The target is a bacterial TonB family protein, with the sequence: MRGGLNNRGPAASGGSGKAARSREEIELIFDRNKGRIYSLYACALRDNAELQGKLVLEFTIAPSGEVTMCRVVSSELKDPDLERKIIALVRLFRFDPKDVDSVTTTKPIDFFPA

The starting binder is a nanobody (VHH) of 124 residues: QVQLVESGGGLVQPGGSLRLSCAASGFTLSGRATAWFRQAPGKEREGVSWLNSSGSRTTYVDSVKDRFTISRHNANNTVYLQMNMLKPEDTAIYYCAAMPPGAVVMMKQLFDYWGQGTQVTVSS

Predicted structure:
């Protein structure tokens, strides 16, 4: 059953026989792009010194490595412009192409002034 | 050698209190933003409390507000987490972390020093 085996939700392999894309790889790609995320927040912080909080993104990674969906699940930032910029950036991430199922997962990011 | 070392964890009953310590050696915590993170079994490491570089602003995740207090004591080169009214869901390994000096923002991926963690277990 192809649909139930590679649908978003499970991070592990399901009846398709394919491995799921690992959380470790997802964290690595976010880590490689941390400077770009940091720059967006630092810039927004100049315009609003009280800007802080948790942003939870949900996104889908295709076997090709393309991010095919990214949206805000919840946001303490309450800054739609910054949120749109972060979404656009995440949609530009490129994961390695792999013989894995598509995965939909979340990424909480905490933003605080230092 | 540069390191952060957490201590003060242990087993405590619900409603109890613990004070975690995070001592830095080989570098100075004054002027660095710092934070406490925790990782429960089977879960990802999450931020719990944040202290900015000057020490003038503290922030907490909602689940620990009014129960936990972060502070820094520059004379001891130590950051503390006072944890009161502990609940079973607070059970985790607690890590302290420090930002580089001069950092403008705190993000989990930007912390350059991490401790090895101290276990906190809340159960009857």
């Amino acid at each position: 059953m192809r649909g139930g085996l590679n649908n978003r939700g499970p991070a592990a392999s399901g009846g398709s026989g394919k491995a799921a894309r690992s959380r470790e790889e997802i964290e690595l790609i976010f880590d490689r792009n941390k400077g770009r995320i940091y720059s967006l927040y630092a810039c927004a912080l100049r315009d609003n010194a009280e800007l802080q909080g948790k942003l939870v993104l949900e996104f889908t990674i295709a076997p090709s490595g393309e991010v095919t969906m990214c949206r805000v699940v919840s946001s303490e930032l309450k800054d739609p412009d910054l949120e749109r910029k972060i979404i656009a950036l995440v949609r530009l991430f490129r994961f390695d192409p792999k013989d894995v199922d598509s995965v939909t997962t979340t990424k909480p990011i905490d933003f605080f002034p230092a | 050698q540069v390191q952060l070392v957490e201590s003060g964890g242990g087993l405590v009953q619900p409603g109890g209190s613990l004070r975690l310590s995070c001592a830095a050696s080989g570098f100075t915590l004054s002027g660095r933003a710092t934070a406490w993170f925790r990782q429960a079994p089977g879960k990802e490491r999450e931020g719990v409390s944040w202290l900015n570089s000057s020490g003038s602003r503290t922030t907490y995740v909602d689940s620990v507000k009014d129960r936990f207090t972060i502070s820094r004591h520059n004379a001891n080169n130590t950051v503390y987490l006072q944890m009161n009214m502990l609940k079973p869901e607070d059970t985790a390994i607690y890590y302290c972390a420090a930002m580089p000096p001069g950092a403008v923002v705190m993000m989990k991926q930007l912390f350059d020093y991490w401790g090895q963690g101290t276990q906190v277990t809340v159960s009857s």

Residues are numbered sequentially along each chain, without an antibody numbering scheme. The site on the target comprises a helical face that includes Glu27, Lys34, Ile37, Tyr38 and Tyr41, strand residues such as Lys107 and Asp110, and a terminal loop from Phe111 to Ala114. The nanobody's CDR3 spans the helical face and the terminal loop, while its CDR2 lies mainly against that loop. All structures and effects on binding described here are computed predictions, and none has been measured. Each variant is built on, and compared with, the current lead, initially the starting design.

V105T causes a large predicted loss. In the lead, Val105 of CDR3 rests against the target's Tyr38, Tyr41 and Ala42, whereas the variant cannot be placed reliably on the target. Threonine is close to valine in shape but exchanges a methyl for a hydroxyl, which suggests that this patch tolerates polarity poorly.

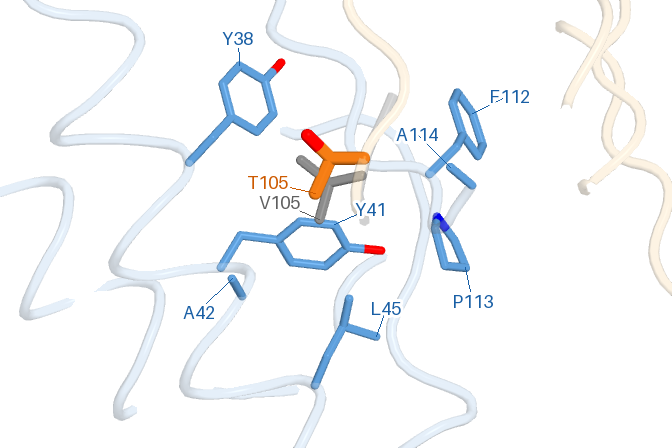
V105T near target Tyr38, Tyr41 and Ala42, with the old side chain gray, the new one orange and target residues blue. Each close-up shows one of several predicted models, with close polar atoms joined by dashes; the text goes by what most predictions agree on, which may be fewer bonds.

N52S with L110F ranks lower. In CDR2, Asn52 lies against the target's Ala114, but the shorter serine only grazes Pro113 and Ala114. In CDR3, Phe110 meets target Lys34 and Tyr38 just as leucine does, and the binder's Thr59 gains a hydrogen bond to target Gln52. Looser packing at position 52 is a plausible cause, although the two mutations are not separated.

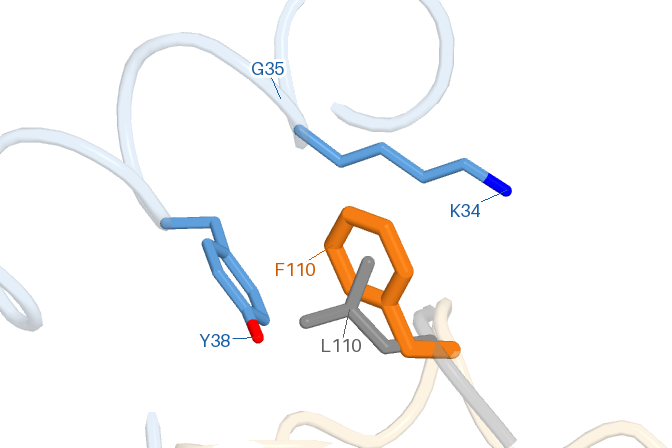
L110F beside target Lys34, Gly35 and Tyr38.

With W50D and N52Y, predicted affinity decreases sharply, and no dependable binding mode remains. Trp50 of CDR2 covers the target's Asp110 and Phe112, so an aspartate would remove a broad aromatic surface and bring a negative charge near Asp110. Tyrosine might also crowd target Ala114, which Asn52 touches.

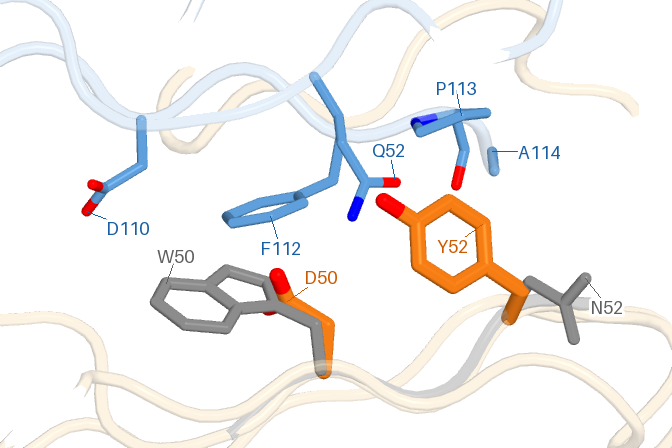
W50D and N52Y overlaid on the lead's pose, near target Asp110, Phe112 and Ala114.

R57G with M106L is predicted to be strongly deleterious, leaving the complex uncertain. Arg57 of CDR2 only brushes target Gln52. Met106 of CDR3 is more engaged, making a backbone hydrogen bond with target Phe112 and nestling against Phe112 and Ala114. Branched leucine may fit there less well than flexible methionine, or glycine may loosen CDR2.

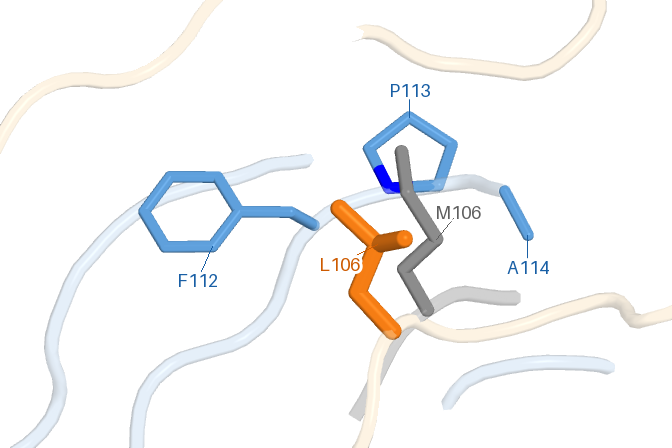
M106L beside target Phe112, Pro113 and Ala114.

W50T with V105R ranks far lower and yields no trustworthy arrangement of the chains. Threonine cannot match the tryptophan's coverage of target Asp110 and Phe112, while arginine brings a long, charged side chain to the patch at Tyr38 and Tyr41. Either change could account for the result.

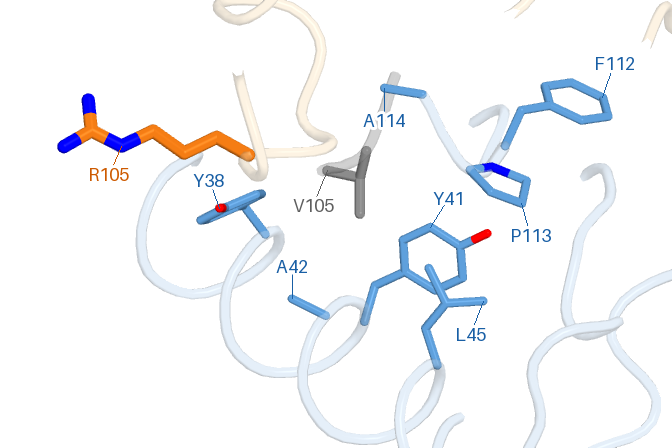
V105R overlaid on the lead's pose, near target Tyr38, Tyr41 and Ala42.

Q109E increases predicted affinity and becomes the current lead. Like the glutamine, Glu109 of CDR3 leans on target Lys34 and hydrogen-bonds to it through the backbone, but it adds a salt bridge to target Lys107. This pairing appears to outweigh two new like-charge approaches, between Glu109 and target Glu27 and between the binder's Lys108 and target Lys107.

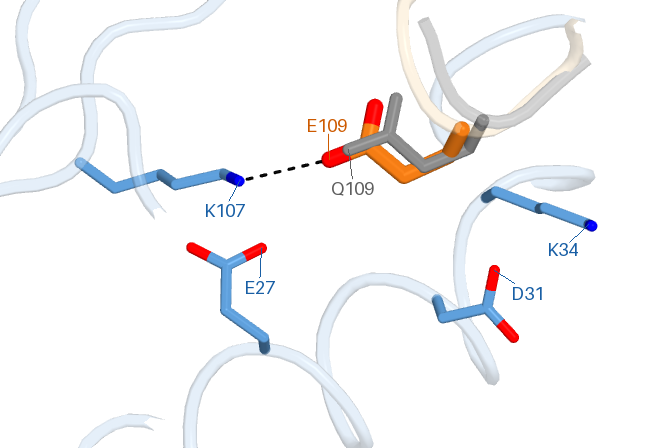
Q109E among target Glu27, Asp31, Lys34 and Lys107.

T59Y with L110F improves the modelled interface, and both are carried forward. Thr59 of CDR2 touches only target Phe112, whereas the tyrosine ring extends over Gln52, Phe112 and Pro113. Phe110 keeps the leucine's contacts with target Lys34 and Tyr38. The binder's Val104 and Val105 gain backbone hydrogen bonds to Tyr38, while its Arg57 loses a hydrogen bond to Gln52. The wider aromatic coverage is a likely contributor, though neither mutation is tested alone.

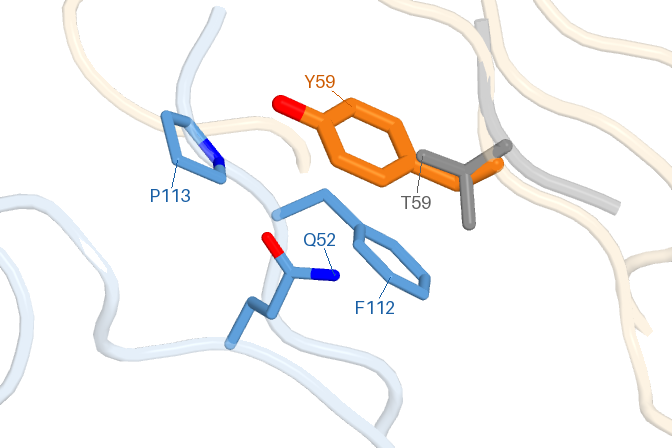
T59Y beside target Gln52, Phe112 and Pro113.

S53Y with V105Q brings a large predicted loss, with the nanobody's position no longer well defined. Ser53 of CDR2 makes only marginal contact with target Ala114, and tyrosine adds considerable bulk there. Glutamine places a polar amide where valine meets target Tyr38, Tyr41 and Ala42, so the result agrees with a preference for a nonpolar residue at position 105.

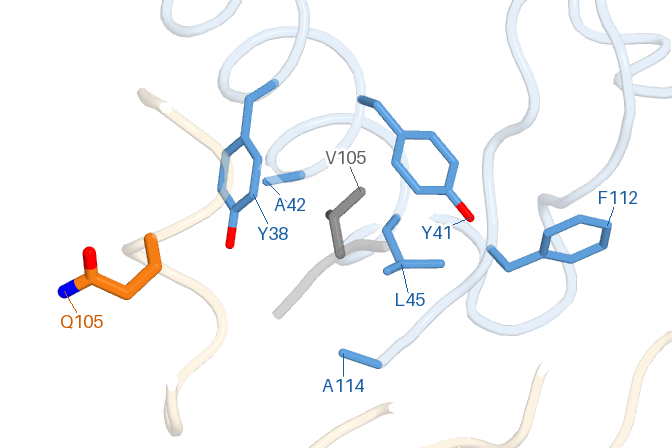
V105Q overlaid on the lead's pose, near target Tyr38, Tyr41 and Ala42.

For S53W with F110E, the modelled interface deteriorates markedly. Trp53 makes no more of target Ala114 than serine does, and Glu110 still contacts target Lys34 and Tyr38, but the binder's Val105 loses its backbone hydrogen bond to Tyr38. These small changes hardly explain so large an effect. Possibly a carboxylate is a poor substitute for a hydrophobic group against Tyr38, particularly as it forms no salt bridge with Lys34.

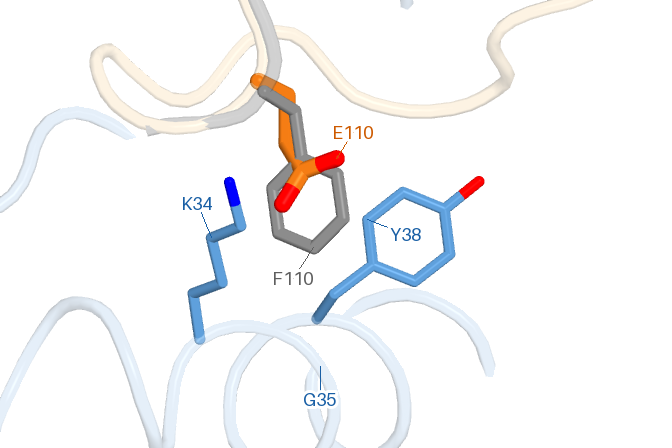
F110E beside target Lys34, Gly35 and Tyr38.

Y59H with F110L is predicted to be neutral, and the lead is retained. His59 stays against target Phe112 and hydrogen-bonds to Gln52, but gives up the tyrosine's contact with Pro113. Leu110 still meets target Lys34 and Tyr38. The binder's Lys108 gains a salt bridge to target Glu27, while Val104 and Val105 lose their backbone hydrogen bonds to Tyr38, so gains and losses may roughly cancel.

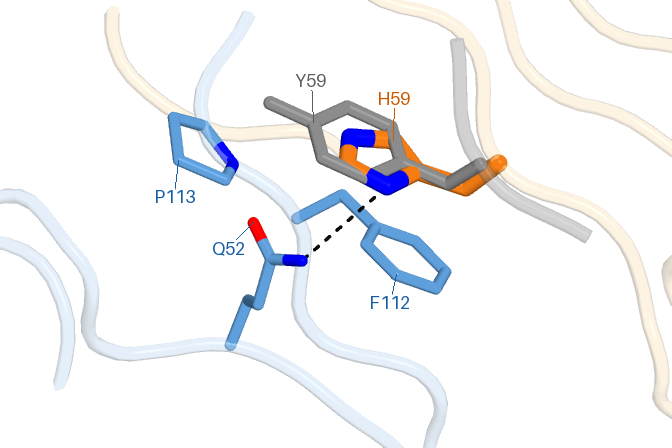
Y59H beside target Gln52, Phe112 and Pro113.

N52Y with E109V greatly decreases predicted affinity, and the model finds no convincing complex. Valine cannot form the glutamate's salt bridge with target Lys107, and tyrosine may again be too large for the place Asn52 occupies beside Ala114. Their shares of the loss cannot be distinguished.

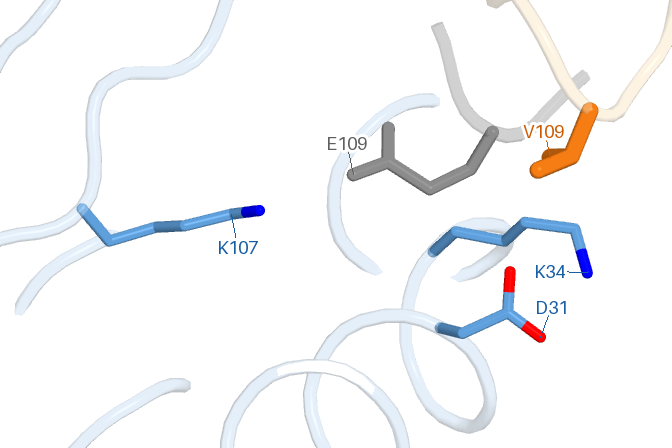
E109V near target Asp31, Lys34 and Lys107.

P100S with V104D, both in CDR3, is predicted to be beneficial and becomes the current lead. Position 100 has no consistent target contact before or after. Asp104 keeps the backbone hydrogen bond with target Ala114, and it now lies against Tyr38 and hydrogen-bonds to it, replacing the valine's backbone bond to that residue.

Neighbouring contacts shift as well. The binder's Met99 reaches target Ala114, Val105 gains target Phe111 but loses Ala42 and its backbone bond to Tyr38, and Met107 exchanges Tyr38 for Lys34. Aspartate is a good acceptor for a tyrosine hydroxyl, but removing the proline may also let the loop settle differently.

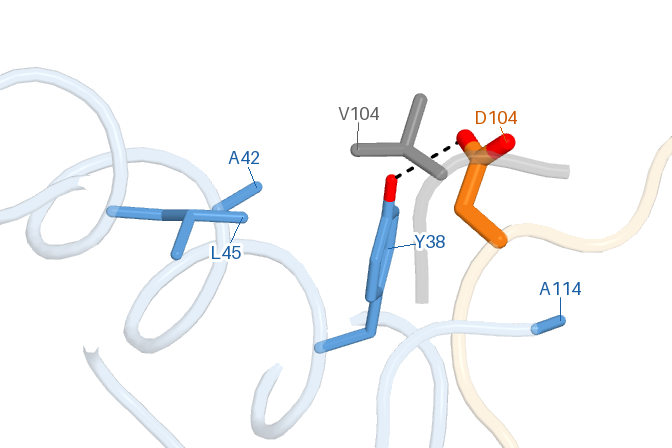
V104D near target Tyr38, Ala42 and Ala114.

Y59Q ranks far lower, with no reliable placement on the target. In this lead, Tyr59 lies against target Phe112. Because the mutation is made alone, it suggests that a flexible amide cannot replace the ring in this setting, even though earlier leads manage with threonine.

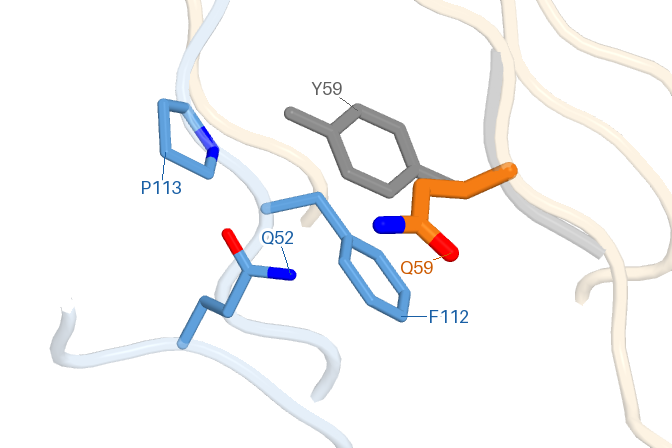
Y59Q overlaid on the lead's pose, near target Gln52, Phe112 and Pro113.

Y59T with F110L is predicted to be highly deleterious, and the binding mode becomes uncertain. The mutations remove the rings that meet target Phe112 on one side and Lys34 and Tyr38 on the other. Both restore starting residues that serve adequately before P100S and V104D, so the altered CDR3 appears to depend on at least one of these aromatic supports.

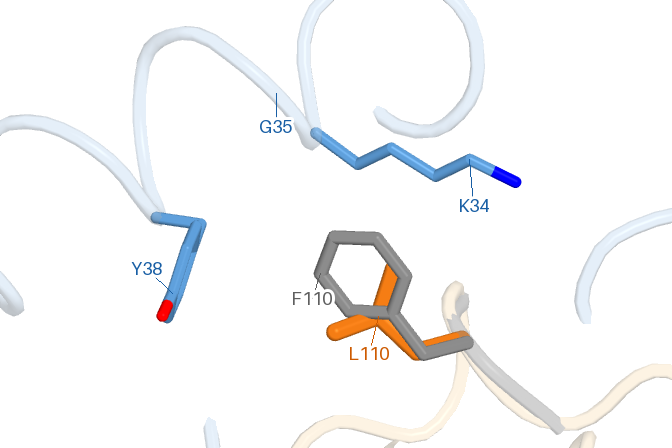
F110L overlaid on the lead's pose, near target Lys34, Gly35 and Tyr38.

F111I produces a large predicted loss and an unresolved complex. The binder's Phe111, in CDR3, has no persistent contact with the target, so the interface contacts do not explain this. The ring may instead support the conformation of the loop.

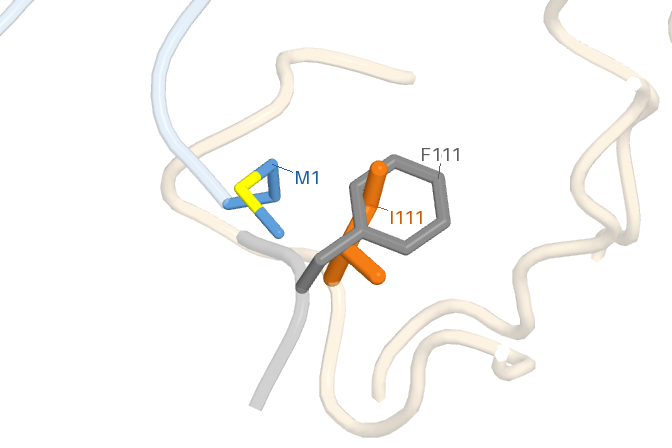
F111I in the binder, drawn with target Met1.

With A33I and D104W, predicted affinity falls steeply, and no credible pose emerges. Ala33 of CDR1 lies at the edge of contact with target Ala114, where isoleucine may be too bulky. Tryptophan removes the carboxylate beside target Tyr38 and could disturb the backbone bond between position 104 and Ala114.

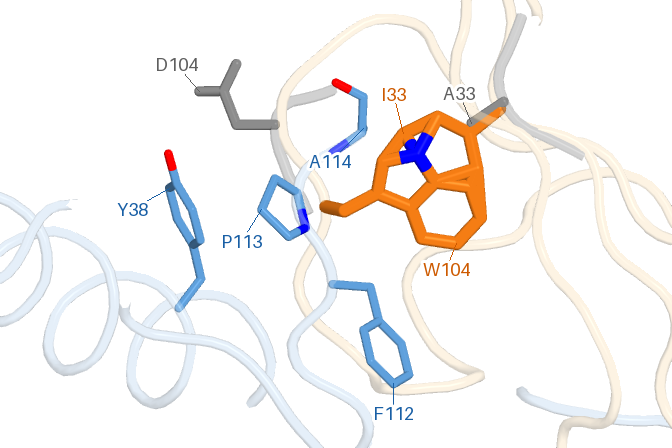
A33I and D104W overlaid on the lead's pose, near target Tyr38 and Ala114.

The best design overall carries T59Y, P100S, V104D, Q109E and L110F. It ranks far higher than the starting design, and its interface is predicted with confidence.

Its sequence is: QVQLVESGGGLVQPGGSLRLSCAASGFTLSGRATAWFRQAPGKEREGVSWLNSSGSRTYYVDSVKDRFTISRHNANNTVYLQMNMLKPEDTAIYYCAAMSPGADVMMKEFFDYWGQGTQVTVSS

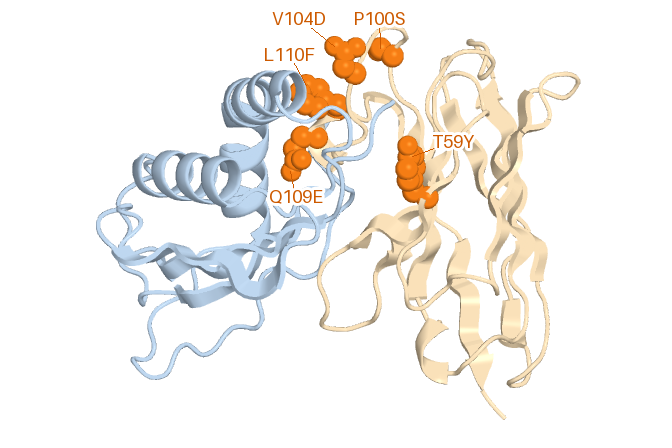
The final complex, with the target pale blue, the binder pale orange and side chains that differ from the start as orange spheres.

Against this target, the predictions favor a CDR3 that pairs its backbone with the terminal loop, through binder positions 104 and 106, and presents nonpolar side chains to the helical face. Valine suits position 105 against target Tyr38 and Tyr41, with methionines retained at 106 and 107 and a hydrophobic residue, phenylalanine in the best design, at 110. Acidic residues are favored where they have a specific partner: Glu109 with target Lys107 and, with Ser100 and the aromatic supports in place, Asp104 with target Tyr38. In CDR2, the predictions favor Trp50 and a ring at position 59 against target Phe112, with Asn52 beside Ala114.

The clearest changes to avoid are a polar residue at 105, glutamine at 59 once CDR3 is altered, and isoleucine in place of the binder's Phe111. Added bulk at 33, 52, 53 or 104, a small residue at 50 and a negative charge at 110 also accompany large predicted losses, although each is seen only together with a second mutation.